This site on a VOC domain-containing protein posed a mixed chemical problem. An antibody had to satisfy a loop of small and polar residues, the exposed backbone of the strand leading into it, a hydrophobic patch bordered by charges, and a second loop off to one side.

The target sequence: MPSPSSSSKSAIIPCLRYRNAAAAIEWLCTAFGFKKQAVYSNADGTIAHAQLVFGNGMIMLGSVAPTEWGKLMKQPDEIEGAETQSAYVVVSDADAVYNKAKEAGAEVILDIKDEDYGGRGFTCRDLEGHLWNFGTYDPWQGDG

The starting antibody Fv: VH: EVQLVESGGGLVKPGGSLKLSCTASGFTFSSFAYSWVRQTPEKRLEWVAFINQFDDQKYYPDTVKGRFTISRDNAENTLYLQMSSLKSEDTAIYYCARNGADEAPYWGLGTTLTVSS VL: DIQMTQSPSSLSASLGGRVTITCKASQDIDYFLAWYQHKPGKGPRLLIHYADILEPGIPSRFSGSGSGRDYSFSISNLEPEDVATYYCLQFQGFPSFGAGTKLELK

The predicted pose of the binder on its target:
């Protein structure tokens, strides 16, 4: 039996909420290189559900809504700009993503650098303050 | 000033076709989702078509599916409703509506379609 | 297909009074419920979004409540400009309106 290919899909899919999810979808694609796979809209123009892919990974997102589930989710602006989770995205060229993210208006929080644990990476906030970590360190390819 | 102006309504015989237009001004047209909503002579409101901000999702109720097509032209700031195989029950005032993007929804004043033999 | 049963079909009430309109959905719609006001010669106007959130600029005498399948809309301290037809709209599935409630002043 051959080993699973590097194109195997991730079983863990982060779920995010945005106040203006339609704008966030466009921004994440432009700034970070995500691609739309699916977008499902509500009739009020909000986003019920969207799936954005990056390599073998995916995120899900939708509009902030005061539904039973939505009430469980706080946005960064509701908790003094903090998060309780963040994504780490493995990239082949951290400087390329860094430059595109800055050009799109991302707020750099931890500047790009070579990391003690290997690779090169940075941390930024997106247009609604969610934290994103990008790096060339690949935890799956740990041969020092 | 935000404006949505519907046009193209009129009198059409059953089985006929008609295209409604909705011209927008005073805001960034491409940032929003749009709908066509109609008010019947019985004063019922019916959602008849929806198109999202990305022009990659459109919705229709079964009563008009296959007969109506919503479309948008972002370069001309115009929303369309192409209607075919019209029936007397399609008689209504047709409103275009702007939705989404953290902004209050906005509705035009409507254009009237009458389907009568 | 989600059906909305709106009651009553019409109301007559005095200035300064209070009215309540109800909508029942055929299935749980989890707060995906809006209330619209419609006057002749104008486009519909959104008053309340997500069952109980007042839109900017809407007077606080308008209110909404409910959950699941059962939702209510009230106007207190009725004023002459409140003469209109009111509609609930669900937007969890393909959107559908209630049949409407015509409000008149005595």

Numbering runs sequentially along each chain rather than by an antibody scheme. Binder residues are labelled heavy or light, and all others belong to the target. Every structure and every effect on binding here was computed, not measured.

The first step swapped heavy Phe50 to Tyr and light Phe91 to Val, and the binder was predicted to underperform the starting design by a wide margin. Heavy Phe50, in CDR-H2, had rested against Ser41, Asn42 and Ala43, and light Phe91, in CDR-L3, against Asp44. The variant could not be placed reliably. An added hydroxyl or a lost ring could have upset the fit around this loop, and the pair could not tell me which.

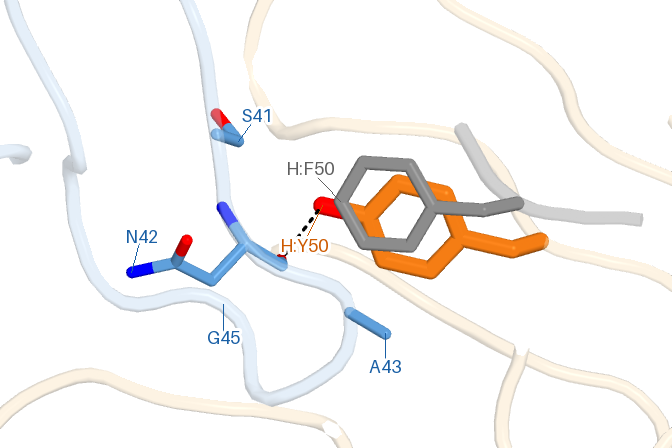
Heavy Phe50 to Tyr near Ser41, Asn42, Ala43 and Gly45, with the old side chain gray, the new one orange and the target blue. Throughout, dashed lines are the polar contacts of just the one model drawn; the description keeps to bonds found in a majority of the models.

With heavy Phe50 to Leu alone, predicted binding was far down against the starting design. No dependable pose remained. Leucine kept the hydrophobic character, so the stretch from Ser41 to Ala43 probably needed the broad, flat face of the ring.

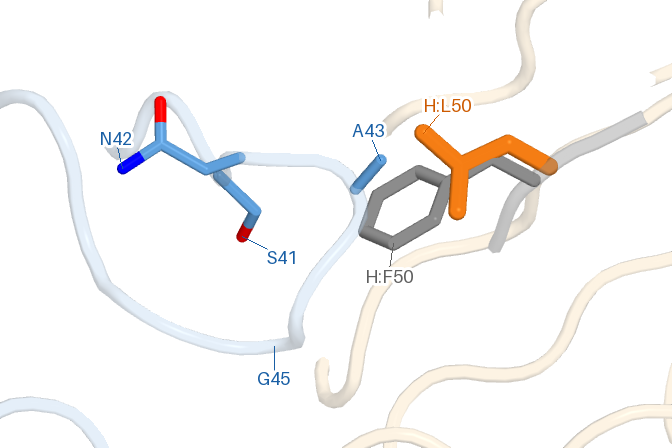
Heavy Phe50 to Leu beside Ser41, Asn42, Ala43 and Gly45.

After heavy Tyr59 to Thr and light Tyr50 to Leu, modelled binding moved sharply downward. Heavy Tyr59 had hydrogen-bonded to the Ser41 backbone, while light Tyr50, in CDR-L2, had covered Ala65 and Pro66. Threonine has a much shorter reach, and leucine lacks a ring to lay against proline. Either might explain why the complex became uncertain.

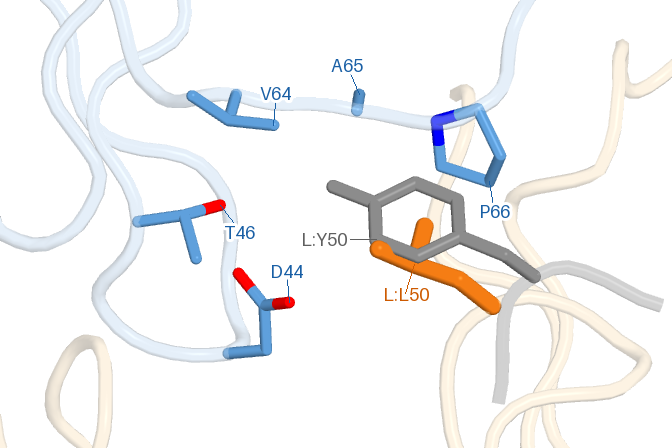
Light Tyr50 to Leu among Asp44, Thr46, Val64, Ala65 and Pro66.

The variant with heavy Asp102 to Glu and light Gln92 to Pro was predicted to have much lower affinity. Heavy Asp102, in CDR-H3, had touched Asn20, whereas light Gln92 had no consistent contact. Proline restricts the backbone and might have distorted CDR-L3, but with no trustworthy pose I could not separate that from the longer acid.

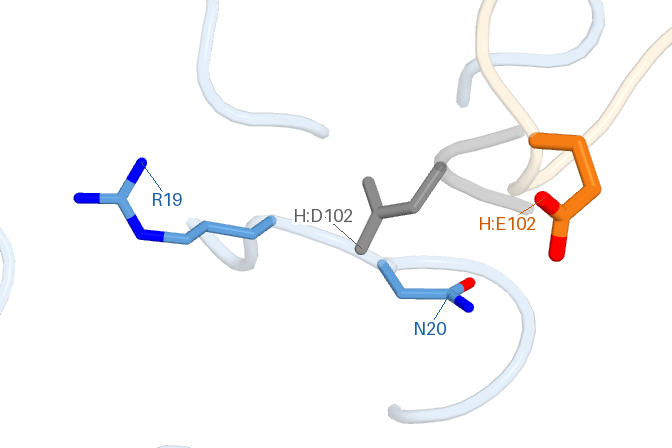
Heavy Asp102 to Glu near Arg19 and Asn20, overlaid on the earlier pose.

Swapping light Phe32 to Gly and light Tyr50 to Gln cost a great deal of predicted affinity. Light Phe32, in CDR-L1, had leaned on Thr67, just along from the Ala65 and Pro66 covered by light Tyr50. Removing both rings plausibly left that loop with too little to rest on, and the binder found no convincing position.

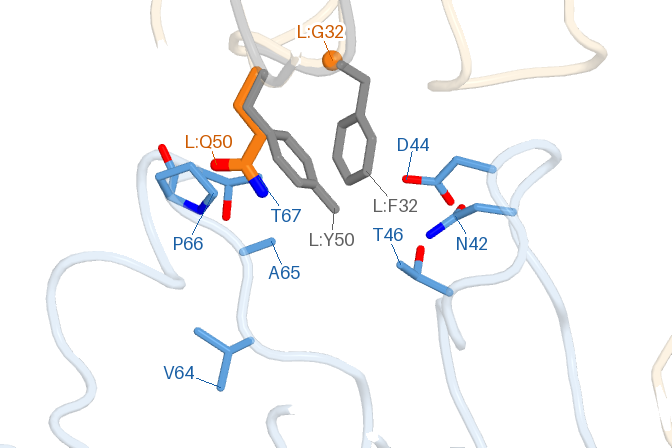
Light Tyr50 to Gln and light Phe32 to Gly near Asn42, Asp44, Thr46 and Val64 through Thr67, overlaid on the earlier pose.

Heavy Phe54 to Asp with light Phe32 to Ile strongly destabilized the modelled complex. Heavy Phe54, in CDR-H2, had sat on Ala22, Ile25, Glu26 and Val39, a largely hydrophobic patch where a carboxylate would be poorly solvated and close to another acid. That was a likely cause, though the ring at Thr67 also went and the new pose was unreliable.

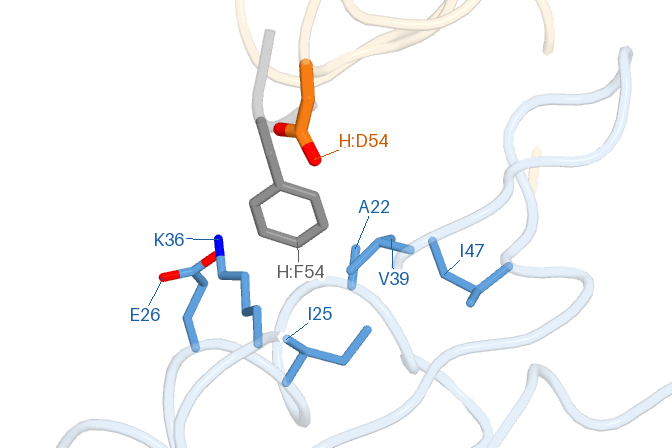
Heavy Phe54 to Asp by Ala22, Ile25, Glu26, Lys36, Val39 and Ile47.

Next came heavy Asn52 to Trp, which was predicted to perform far below the starting design, still the best design so far. The small CDR-H2 amide had hydrogen-bonded to Ser41. Tryptophan gave no credible pose, suggesting too little room for an indole against this strand.

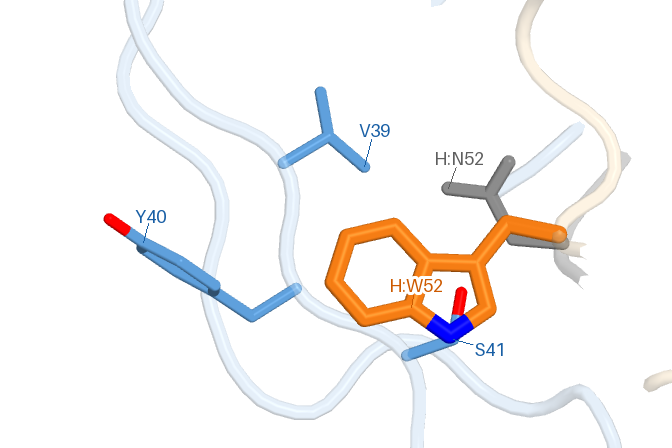
Heavy Asn52 to Trp beside Val39, Tyr40 and Ser41.

With heavy Phe54 to His and light Tyr31 to Asp, computed binding was again far down. Histidine offered the hydrophobic patch a smaller, more polar ring. Light Tyr31, in CDR-L1, had lain against Thr67 and Lys71 and hydrogen-bonded to the lysine. An aspartate might in principle pair with Lys71, but it gave up that aromatic surface. The binder's placement was too uncertain to apportion blame.

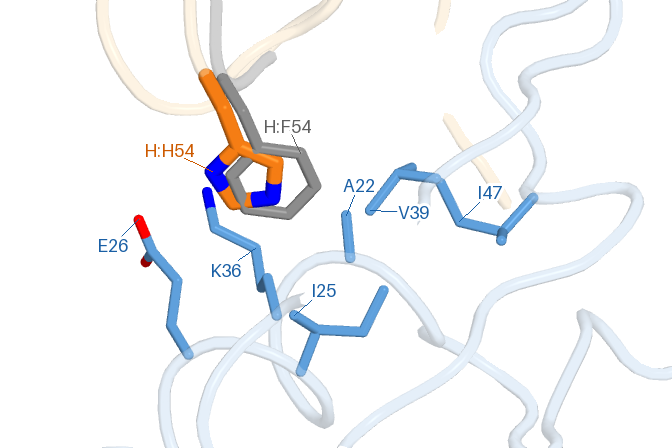
Heavy Phe54 to His by Ala22, Ile25, Glu26, Lys36, Val39 and Ile47, overlaid on the earlier pose.

After heavy Asp102 to Ile, modelled binding moved neither up nor down to any real extent. Isoleucine touched Asn20 as aspartate had, so the charge appeared dispensable. That made the proline the likelier culprit in the earlier pair, although glutamate was never tested alone. The swap was not kept.

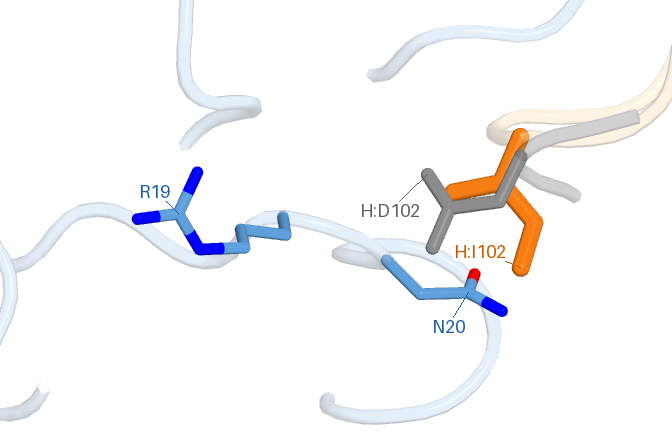
Heavy Asp102 to Ile near Arg19 and Asn20.

Light Phe32 to Tyr was predicted to enhance affinity. The ring stayed on Thr67, and elsewhere heavy Asp102 gained a hydrogen bond to Asn20. A hydroxyl is reasonable at a polar edge, but this one showed no hydrogen bond of its own, so the contacts did not fully explain the gain. This became the best design so far.

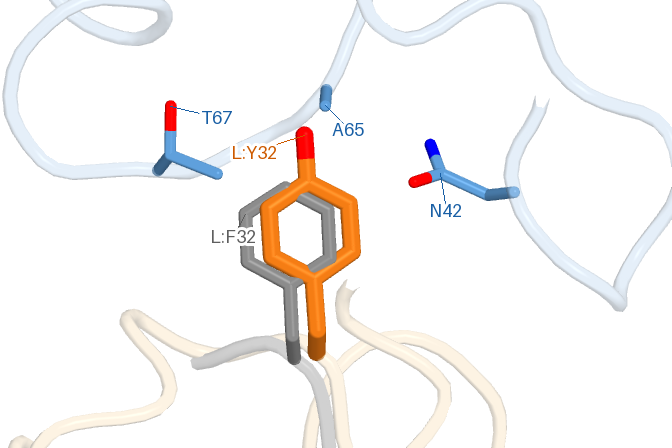
Light Phe32 to Tyr beside Asn42, Ala65 and Thr67.

As a result of heavy Pro105 to Tyr on that background, predicted affinity was lost. The CDR-H3 proline had made no lasting contact, whereas tyrosine pressed on Asp44 and hydrogen-bonded to its backbone. Heavy Phe50 reached Gly45, and new hydrogen bonds joined heavy Asn99 to the Ala43 backbone and light Tyr50 to Thr46, while heavy Trp47 left Ala43. The added contacts did not account for the decline. Perhaps proline had been holding CDR-H3 in a useful shape, and it stayed.

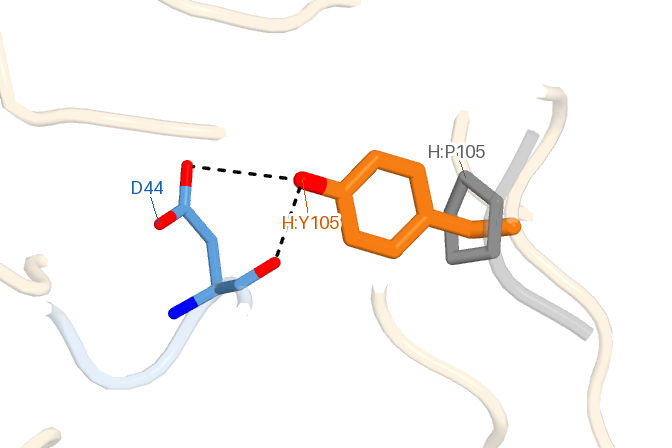
Heavy Pro105 to Tyr next to Asp44.

Light Phe94 to Lys with light Pro95 to Gly stabilized the modelled complex relative to the best design so far. Light Phe94 had lacked a regular partner and light Pro95 had rested on Ala43, which both replacements only grazed. The interesting change was nearby, where light Phe91 now lay against Ala43 and formed a backbone-to-backbone hydrogen bond with it. Heavy Phe50 also reached Gly45, while heavy Trp47 lost Ala43. I inferred that a more flexible CDR-L3 could settle closer to the target loop, though neither swap was isolated. Both were carried forward with light Tyr32.

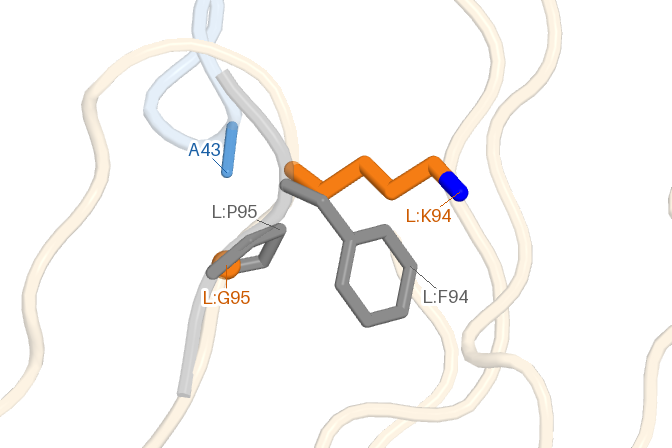
Light Pro95 to Gly and light Phe94 to Lys near Ala43.

With heavy Phe54 to Tyr and light Tyr32 to Ile, the binder was predicted to underperform the best design so far. Heavy Tyr54 kept the hydrophobic patch and added a hydrogen bond to the Ala22 backbone, and light Tyr50 gained one to Thr46. Light Ile32 still met Thr67 but missed Asn42, which light Tyr32 had by then been touching. That shorter reach could have been responsible, as could the cost of burying the new heavy-chain hydroxyl.

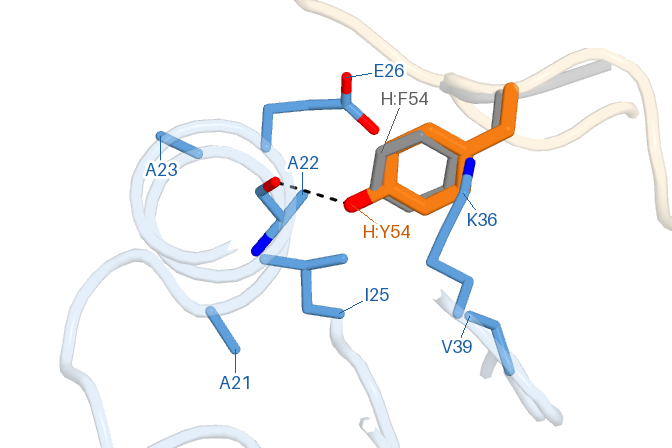
Heavy Phe54 to Tyr by Ala21, Ala22, Ala23, Ile25, Glu26, Lys36 and Val39.

Light Ile53 to Met left predicted binding about flat against the best design so far. Isoleucine, in CDR-L2, had only brushed Pro66, and the longer methionine made fuller contact. Extra packing at this margin apparently counted for little, and it was not adopted.

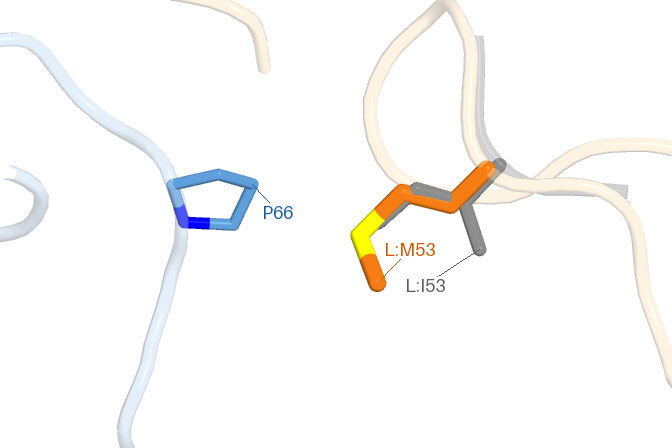
Light Ile53 to Met beside Pro66.

After heavy Asp56 to Leu, modelled binding moved downward. The CDR-H2 aspartate had formed a salt bridge with Lys36, and leucine found no stable partner. Heavy Gln53 also lost its hold on Ala22 and the Gly45 backbone, and heavy Tyr59 its packing against Ser41. Heavy Asn52 gained a hydrogen bond to the Val39 backbone and heavy Phe54 reached Ile47, but these did not compensate. The charge pair seemed to help position the whole CDR, so aspartate stayed.

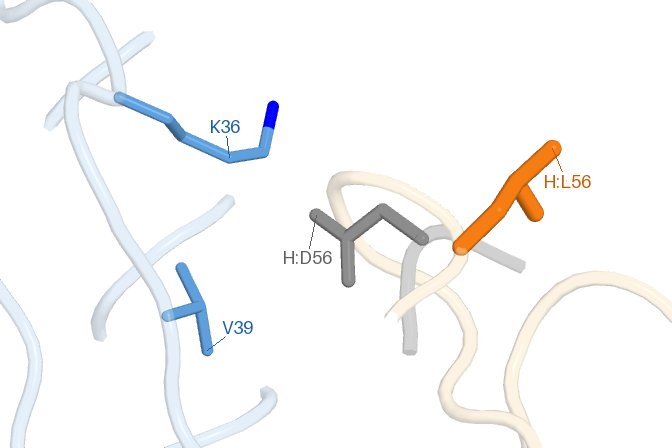
Heavy Asp56 to Leu near Lys36 and Val39.

Heavy Gln53 to Phe with light Phe91 to Leu was predicted to lower affinity severely. Heavy Gln53 had touched Ala22 and hydrogen-bonded to the Gly45 backbone, a bond that a phenyl ring cannot make. Light Phe91 had covered Ala43 and Asp44. No secure pose emerged, and either swap could have been the cause.

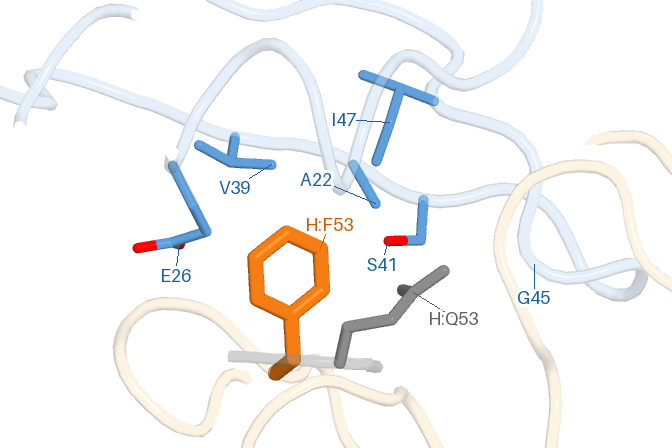
Heavy Gln53 to Phe among Ala22, Glu26, Val39, Ser41, Gly45 and Ile47.

With light Phe91 to Leu alone, much of the predicted affinity was lost against the best design so far. The pose again became unreliable, so this swap sufficed to explain the previous result, leaving heavy Phe53 unjudged. Leucine could in principle make the same backbone hydrogen bond to Ala43, which pointed to the ring as the missing piece and fitted the earlier valine variant too.

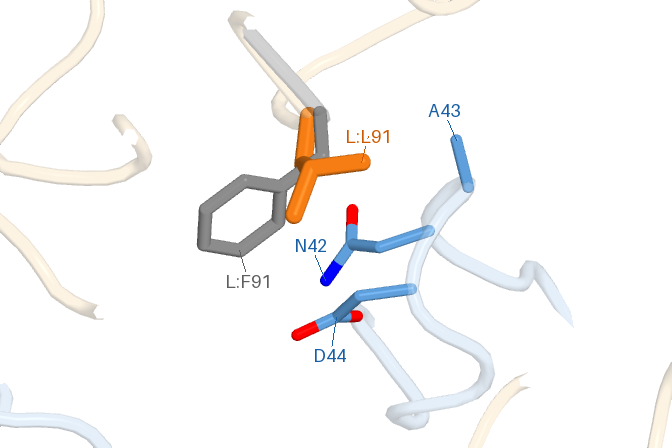
Light Phe91 to Leu beside Asn42, Ala43 and Asp44, overlaid on the earlier pose.

The best design overall carried light Phe32 to Tyr, light Phe94 to Lys and light Pro95 to Gly. It was predicted to bind far better than the start, with a confidently modelled interface in which the backbone of light Gly93 also hydrogen-bonded to Asn42 and Ala43.

Its sequence: VH: EVQLVESGGGLVKPGGSLKLSCTASGFTFSSFAYSWVRQTPEKRLEWVAFINQFDDQKYYPDTVKGRFTISRDNAENTLYLQMSSLKSEDTAIYYCARNGADEAPYWGLGTTLTVSS VL: DIQMTQSPSSLSASLGGRVTITCKASQDIDYYLAWYQHKPGKGPRLLIHYADILEPGIPSRFSGSGSGRDYSFSISNLEPEDVATYYCLQFQGKGSFGAGTKLELK

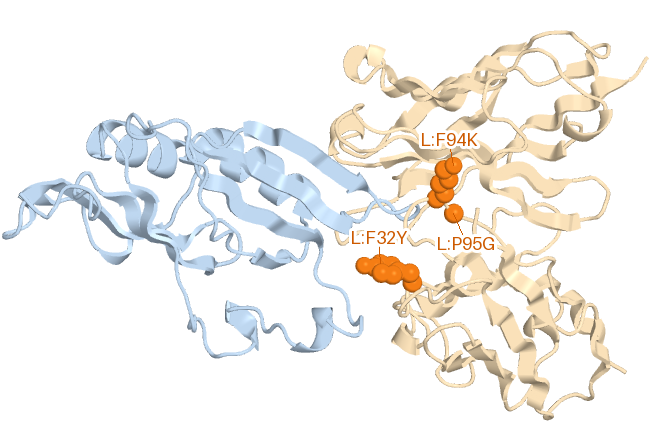
The final complex, with the target pale blue, the binder pale orange and the side chains that differ from the start as orange spheres.

The predictions favored a close grip on the target from Ser41 to Gly45. That meant phenylalanine at heavy 50 and light 91, a small polar residue at heavy 52, and a CDR-L3 able to bring its backbone up to Ala43. Heavy Gln57 and heavy Tyr59 supplied hydrogen bonds to Ser41, and heavy Gly100 and light His49 to Asp44. On the flanks, they favored an acid at heavy 56 for Lys36 and tyrosine at light 32 by Asn42 and Thr67. Keeping heavy Phe54 on the hydrophobic patch and light Tyr31 and light Tyr50 along the second loop also looked sensible, though that evidence came only from paired swaps.

Heavy 102 and light 53 each tolerated a hydrophobic replacement. The things to avoid, by these predictions, were trading the central rings for aliphatic side chains, crowding heavy 52, breaking the salt bridge, and replacing heavy Pro105 with a bulky ring just because it added contacts.